The target is a response regulator transcription factor from Corallococcus, possibly just one domain of it.

Target sequence: MNPFDSRPLTSAEQEIVDFLLQGWTNKQIAACRGTSVGTVANQIAAIYQKRGVYSRADLLVRFSVSAPEPGLARPSLSCLSSREQEVVLQAIQGHSNKLIAIELELTESTVATHLRRALVKLRLGSRRELIMELQHTEELQHAVATSDVP

Starting binder sequence: MSLIEKVSEFYKLIVKAAEEGKTEEEWTKESIKKYIKEKLPLDNPEDVEIFKNAISEFVKELMEEDPEHYKQYKPAYEAVEELAKEYKEQQ

Here is the predicted structure of the unmutated complex.
């Protein structure tokens, strides 16, 4: 038995694997997790050893995961704080910062700050991109059940 | 020590050297080559190539993403490239 294949990943290592499978770079992972690039690199090295692989490409093949496209790097909403998630979920419904502020009992300035931080963490440049990316992903995930006539 | 364990050990050594800020006088291509030959010996050409490719890919990512520690990453990259070349010349 190959003991490397049977060793469990820590919670942190599992999160790192999830980011790697989404195409994140070490720097992006470090930024999301609030750690250094060196810390992420050590975690990746431990993952590679535990899974008997020598590269990111080998890891992707071994996990044979449902990652839909090479190079599609979509950050997880789990990098967002609770407030950032609340703001993003309202924003993708088309709510203005003013409406979001009312709903979440925040100032508009605070809403703008949360949205800006969320955009940075999600690697999106604007609210418009946020809406497009999240609507597109949701539509792809559920397109089988509901189909708009093309 | 298996090849995957040697690769993992060397990854950790590289990151540790960067975290400690090892100087260009302490952490040279030649000192790194010597360490590999003495502590992580690679017995055949296939292992050498796998080791070189793994380390080079790992270190290239770090050189681009963590340039603050470029002085520690570059000698490690050069050491494994040179070792692989030397092993091929001995074939």
């Amino acid at each position: 038995m190959n003991p490397f294949d049977s060793r469990p990943l820590t919670s942190a290592e599992q999160e790192i694997v999830d980011f790697l499978l989404q195409g994140w770079t070490n720097k992006q992972i470090a930024a999301c997790r609030g750690t250094s690039v060196g810390t992420v690199a050590n975690q990746i090295a431990a993952i590679y050893q535990k899974r008997g692989v020598y590269s990111r490409a080998d890891l992707l093949v071994r996990f044979s995961v449902s990652a839909p496209e090479p190079g599609l790097a979509r950050p997880s909403l789990s990098c967002l704080s609770s407030r950032e998630q609340e703001v993003v979920l309202q924003a993708i419904q088309g709510h203005s910062n003013k409406l979001i502020a009312i709903e979440l009992e925040l100032t508009e300035s605070t809403v703008a700050t949360h949205l800006r931080r969320a955009l940075v963490k999600l690697r999106l440049g604007s609210r418009r991109e946020l809406i497009m990316e999240l609507q597109h992903t949701e539509e792809l995930q559920h397109a089988v059940a509901t189909s708009d006539v093309p | 020590m298996s090849l995957i364990e040697k690769v993992s050990e060397f990854y950790k050594l590289i990151v540790k050297a960067a975290e400690e800020g090892k100087t260009e006088e302490e952490w040279t291509k030649e000192s790194i080559k010597k360490y590999i030959k003495e502590k992580l010996p690679l017995d055949n050409p296939e292992d050498v190539e796998i080791f070189k490719n793994a380390i080079s890919e790992f270190v290239k990512e770090l050189m681009e993403e963590d340039p603050e520690h470029y002085k520690q990453y570059k000698p490690a990259y050069e050491a494994v490239e040179e070792l692989a070349k030397e092993y091929k010349e001995q074939q």

Every structure and every effect on binding described here came from computation, not from experiment.

## Mutant 1: L3M+K12S+E65R

In the starting binder, Leu3 rested against target Tyr54, and Lys12 grazed target Asn42 and Gln49. Binder Glu65 lay against target Thr25, Asn26 and Lys27, hydrogen bonding to the backbone of the last two.

Following these replacements, the target was predicted to be bound far worse than by the starting design. No reliable binding arrangement emerged. A positive arginine beside target Lys27 was a plausible cause, but three simultaneous changes could not be separated.

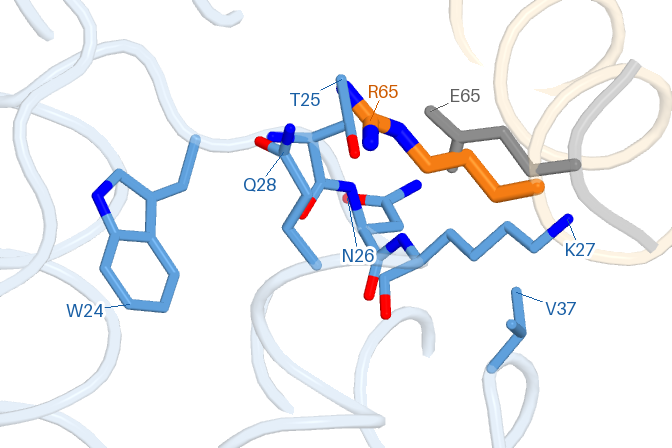
E65R overlaid on the earlier pose near target Thr25, Asn26 and Lys27, with the old side chain gray, the new one orange and target residues blue. In every panel, a dashed line is a polar contact in that particular model; a bond that most other predictions lack is treated as absent in the text.

## Mutant 2: S8T+Y11K+D66K

Binder Ser8 hydrogen bonded to target Gln49, Tyr11 lay against target Ala45 and Tyr48, and Asp66 touched target Val37.

This mutant ranked far below the starting design as a predicted binder, and its position on the target was uncertain. Lysine at 11 may have suited the largely nonpolar patch poorly, though the other replacements could also have contributed.

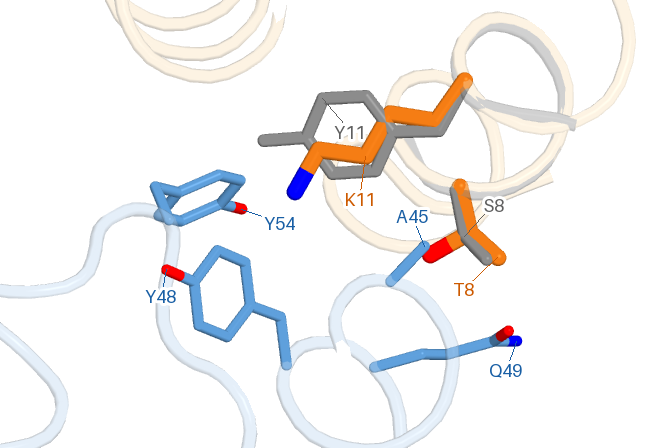
Y11K and S8T overlaid on the earlier pose, with target Ala45, Tyr48, Gln49 and Tyr54.

## Mutant 3: V15I+E61D+H69D

Binder Val15 sat against target Gly38 and Asn42. Binder Glu61 hydrogen bonded to target Asn26 and formed a salt bridge with target Arg56, while His69 had no lasting contact.

The result was a large loss of predicted affinity, with no trustworthy model of the complex. Isoleucine may have crowded a close fit, or the shorter aspartate at 61 may have fallen short of its partners.

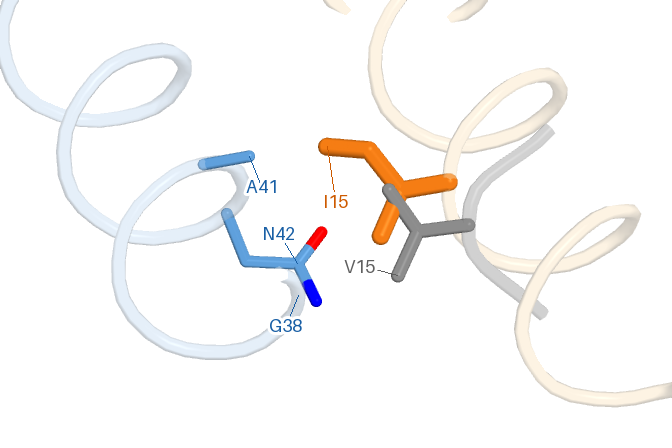
V15I beside target Gly38, Ala41 and Asn42.

## Mutant 4: E5L+E57D+E65P

Binder Glu5 and Glu57 only brushed target Gln49 and Ser55, respectively, whereas Glu65 bonded to the target backbone at Asn26 and Lys27.

The prediction was sharply reduced binding, again without a dependable pose. Proline cannot supply those side-chain hydrogen bonds and tends to disrupt helices, making it a suspect, although it was not tested alone.

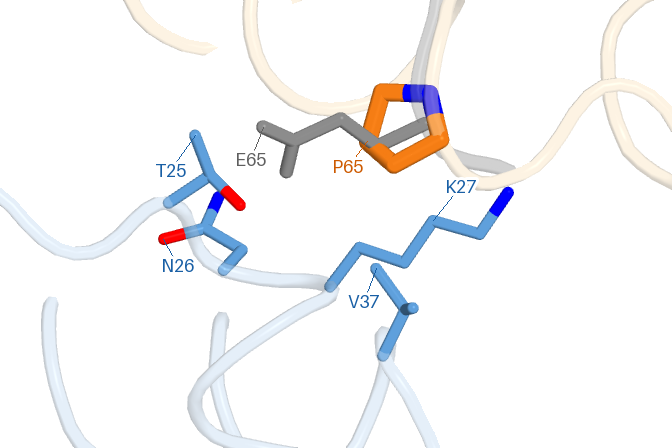
E65P overlaid on the earlier pose, with target Thr25, Asn26, Lys27 and Val37.

## Mutant 5: E65R

Here only binder Glu65, which faced target Thr25, Asn26 and Lys27, was replaced.

On the predictions, E65R was a heavy loser for binding, and the binder could not be placed with confidence. This replacement was therefore enough to account for mutant 1. Backbone NH groups at the start of a helix welcome a carboxylate; arginine probably lost that attraction and added repulsion from target Lys27.

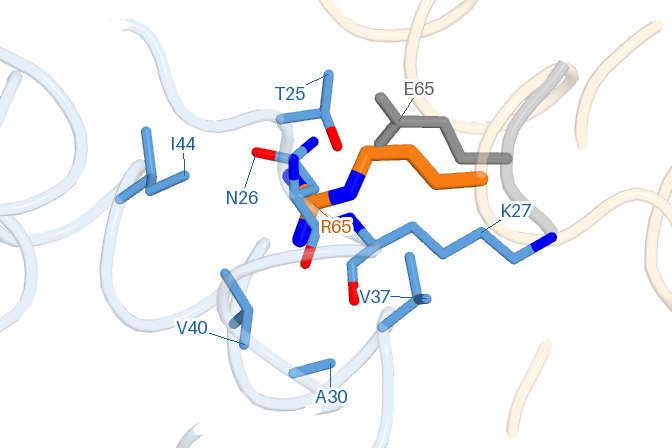
E65R overlaid on the earlier pose, with target Thr25, Asn26, Lys27 and Val37.

## Mutant 6: E65D

Binder Glu65, at the same target backbone site, was shortened by one carbon and kept its charge.

Against the starting design, predicted binding was stronger, and this mutant became the best design so far. Asp65 hydrogen bonded to both the backbone and side chain of target Asn26 and still touched Lys27. The shorter, less flexible side chain probably held the carboxylate in place at lower cost.

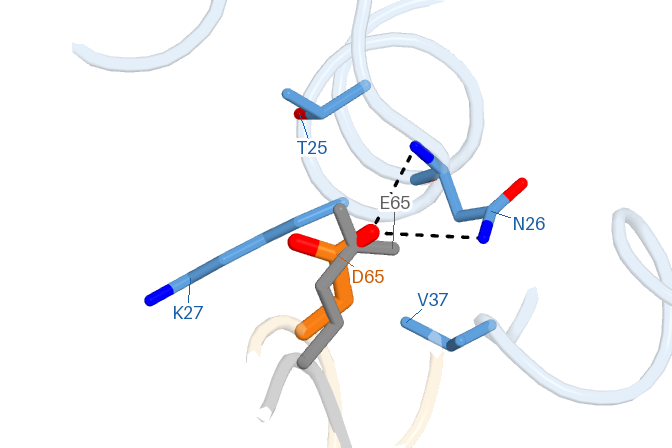
E65D among target Thr25, Asn26, Lys27 and Val37.

## Mutant 7: I4P+S31K+E81Q

Binder Ile4 nestled among target Phe4, Gln49, Gly52 and Tyr54, with a backbone hydrogen bond to Tyr54. Binder Ser31 and Glu81 made no consistent contact.

After these replacements, the target was expected to be bound worse than by the best design so far. Pro4 touched only target Tyr54, and the other two positions stayed off the interface. Lost packing and proline's missing backbone NH were likely reasons in this setting.

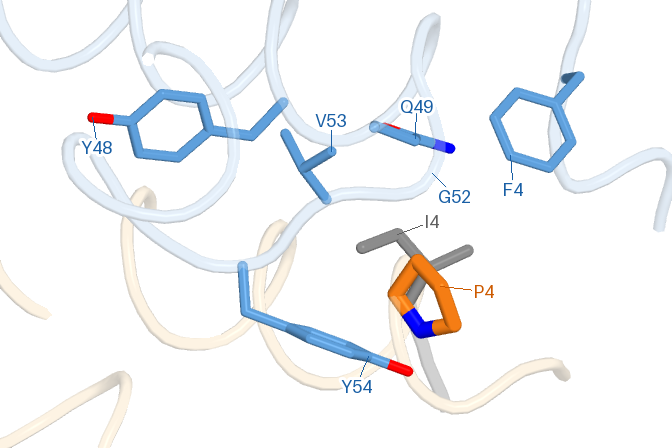
I4P near target Phe4, Gln49, Gly52 and Tyr54.

## Mutant 8: A54F+F58W+E61D

Binder Ala54 touched target Tyr54, Phe58 lay on target Ala41, and Glu61 paired with target Arg56.

This mutant fell far below the best design so far as a predicted binder, and no convincing complex formed. Two enlarged side chains may have held the surfaces apart. E61D, shared with mutant 3, may also have weakened the salt bridge.

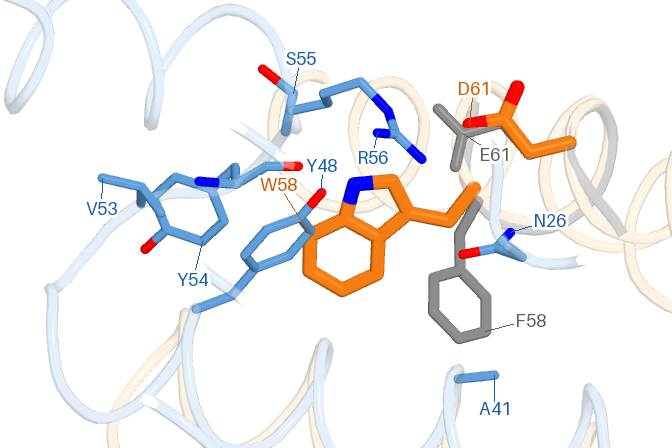
E61D and F58W overlaid on the earlier pose, with target Asn26, Ala41, Tyr54 and Arg56.

## Mutant 9: I4P

Binder Ile4, with its contacts to target Phe4, Gln49, Gly52 and Tyr54, was now replaced alone.

Predicted affinity dropped steeply. Pro4 again reached only target Tyr54, suggesting that isoleucine's wider contacts mattered with these neighbors. The contacts did not explain why the loss exceeded that of mutant 7.

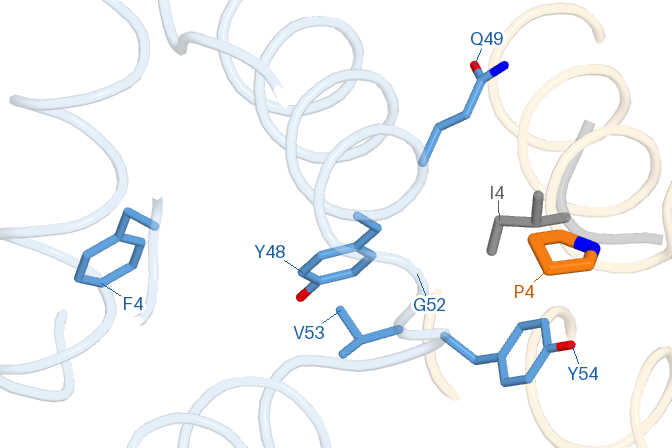
I4P with target Phe4, Gln49, Gly52 and Tyr54.

## Mutant 10: I4P+S8A+Y11M

These replacements ran along one face of the binder's first helix. Ile4 filled its site by target Tyr54, and Ser8 hydrogen bonded to target Gln49. Tyr11 lay on target Ala45 and Tyr48 and, in the best design so far, also bonded to the backbone of target Tyr54.

The prediction was enhanced binding, so all three replacements were carried forward alongside E65D. Pro4 now touched target Gly52 as well as Tyr54, Ala8 met target Gln49, and Met11 retained target Ala45 and Tyr48. Binder Glu5 and Lys12 gained packing on target Gln49 and Ala45, respectively.

Smaller residues at 8 and 11 may have let the helix settle into a position that suited proline. A replacement that was costly alone thus belonged to a favorable combination, although no single member could be credited.

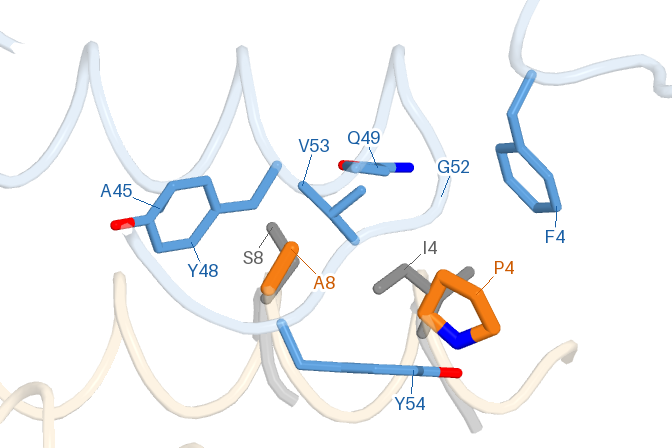
I4P and S8A near target Ala45, Gln49, Gly52 and Tyr54.

## Mutant 11: M1P+V59A+K71E

None of binder Met1, Val59 and Lys71 regularly touched the target.

The mutant was roughly neutral for predicted binding and was not kept. The new residues also stayed off the interface, which probably explained the tolerance.

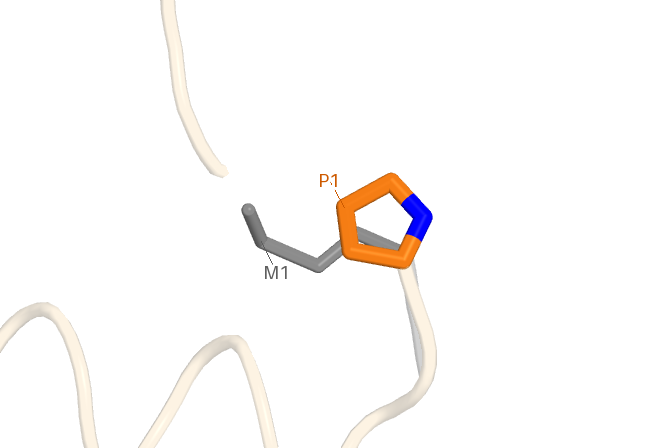
M1P, with no target residue near enough to draw.

## Mutant 12: K88E

Binder Lys88, in the fourth helix, had no stable target contact.

Against the best design so far, predicted binding was about equivalent, and the replacement was not adopted. Glu88 found no partner either, so the reversed charge was probably too remote to matter.

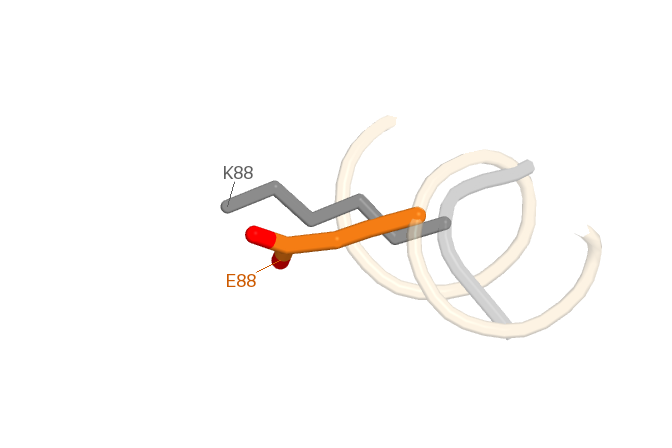
K88E, with no target residue close enough to show.

## Mutant 13: V15Q

Binder Val15 fitted against target Gly38 and Asn42.

Following V15Q, the target was predicted to be bound far worse than by the best design so far. Gln15 touched target Ala41 and Asn42 but left Gly38. Elsewhere, binder Lys12 lost target Ala45, and Asp65 lost a hydrogen bond to target Asn26. Glycine allows a very close approach, so the longer, polar side chain probably displaced the binder. Mutant 3 also had a larger residue here.

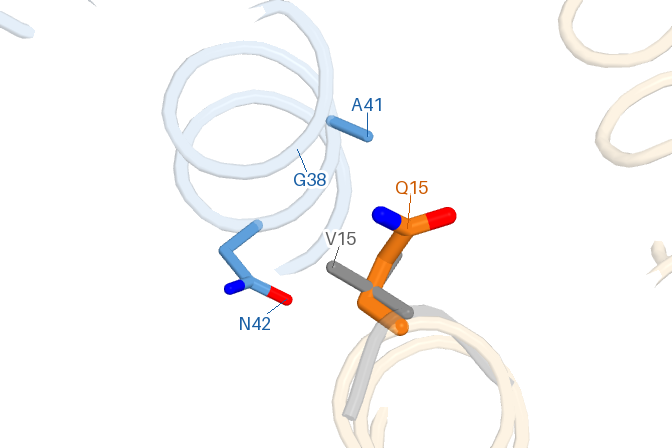
V15Q beside target Gly38, Ala41 and Asn42.

## Mutant 14: P4G+V7L+D66E

Binder Pro4 rested on target Gly52 and Tyr54, Val7 on target Tyr54, and Asp66 on target Val37.

This mutant ranked far below the best design so far in predicted binding. Gly4 only skimmed target Gln49 and Tyr54, while Leu7 and Glu66 kept their predecessors' partners. Binder Glu5, Lys12 and Leu62 lost packing on target Gln49, Ala45 and Ala41, respectively. Glycine may have loosened the helix, or the longer side chains may have pushed the surfaces apart.

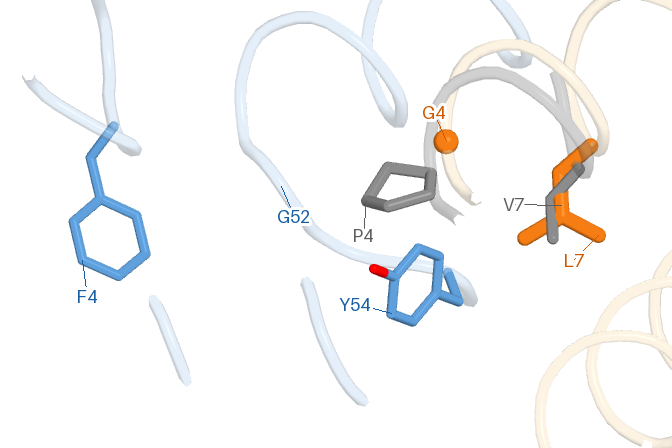
P4G and V7L near target Phe4, Gly52 and Tyr54.

## Mutant 15: E24A

Binder Glu24 sat in a loop without persistent target contact.

Predicted affinity was essentially unchanged, and the replacement was not kept. Ala24 likewise made no steady contact, so the interface was probably undisturbed.

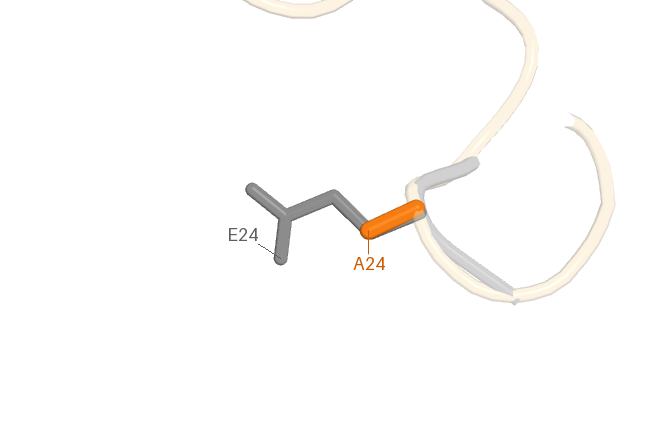
E24A, with no target residue within drawing range.

## What the predictions favor

The best design overall was mutant 10, carrying I4P+S8A+Y11M+E65D. It was predicted to bind far better than the starting design, with a confidently modelled interface.

Final binder sequence: MSLPEKVAEFMKLIVKAAEEGKTEEEWTKESIKKYIKEKLPLDNPEDVEIFKNAISEFVKELMEDDPEHYKQYKPAYEAVEELAKEYKEQQ

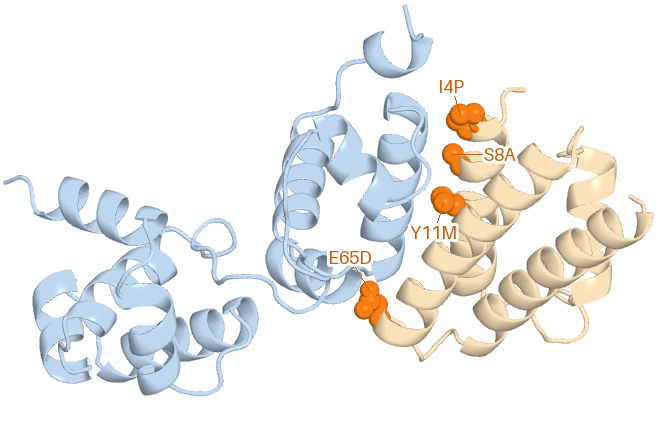
The whole final complex, with the target pale blue, the binder pale orange and side chains that differ from the start as orange spheres.

The predictions favored a close, largely nonpolar fit. Binder Leu3, Pro4, Val7, Ile50 and Ala54 surrounded target Tyr54, while Phe58 and Leu62 covered target Ala41. Along the same target helix, the binder presented small Ala8 to Gln49, flexible, nonpolar Met11 to Ala45 and Tyr48, and compact Val15 to Gly38 and Asn42. Proline at binder position 4 was favored only together with Ala8 and Met11.

Two acidic binder residues completed the interface: Asp65, preferred over glutamate at target Asn26 and Lys27, and Glu61, paired with target Arg56.

The clearest things to avoid were arginine at binder position 65, glutamine at 15 and proline at 4 on its own. With less certainty, since they were tested only in combinations, the predictions also discouraged proline at 65, lysine at 11, glycine at 4, aspartate at 61 and extra bulk at 7, 15, 54 or 58. Mutants confined to positions outside the interface offered no predicted gain.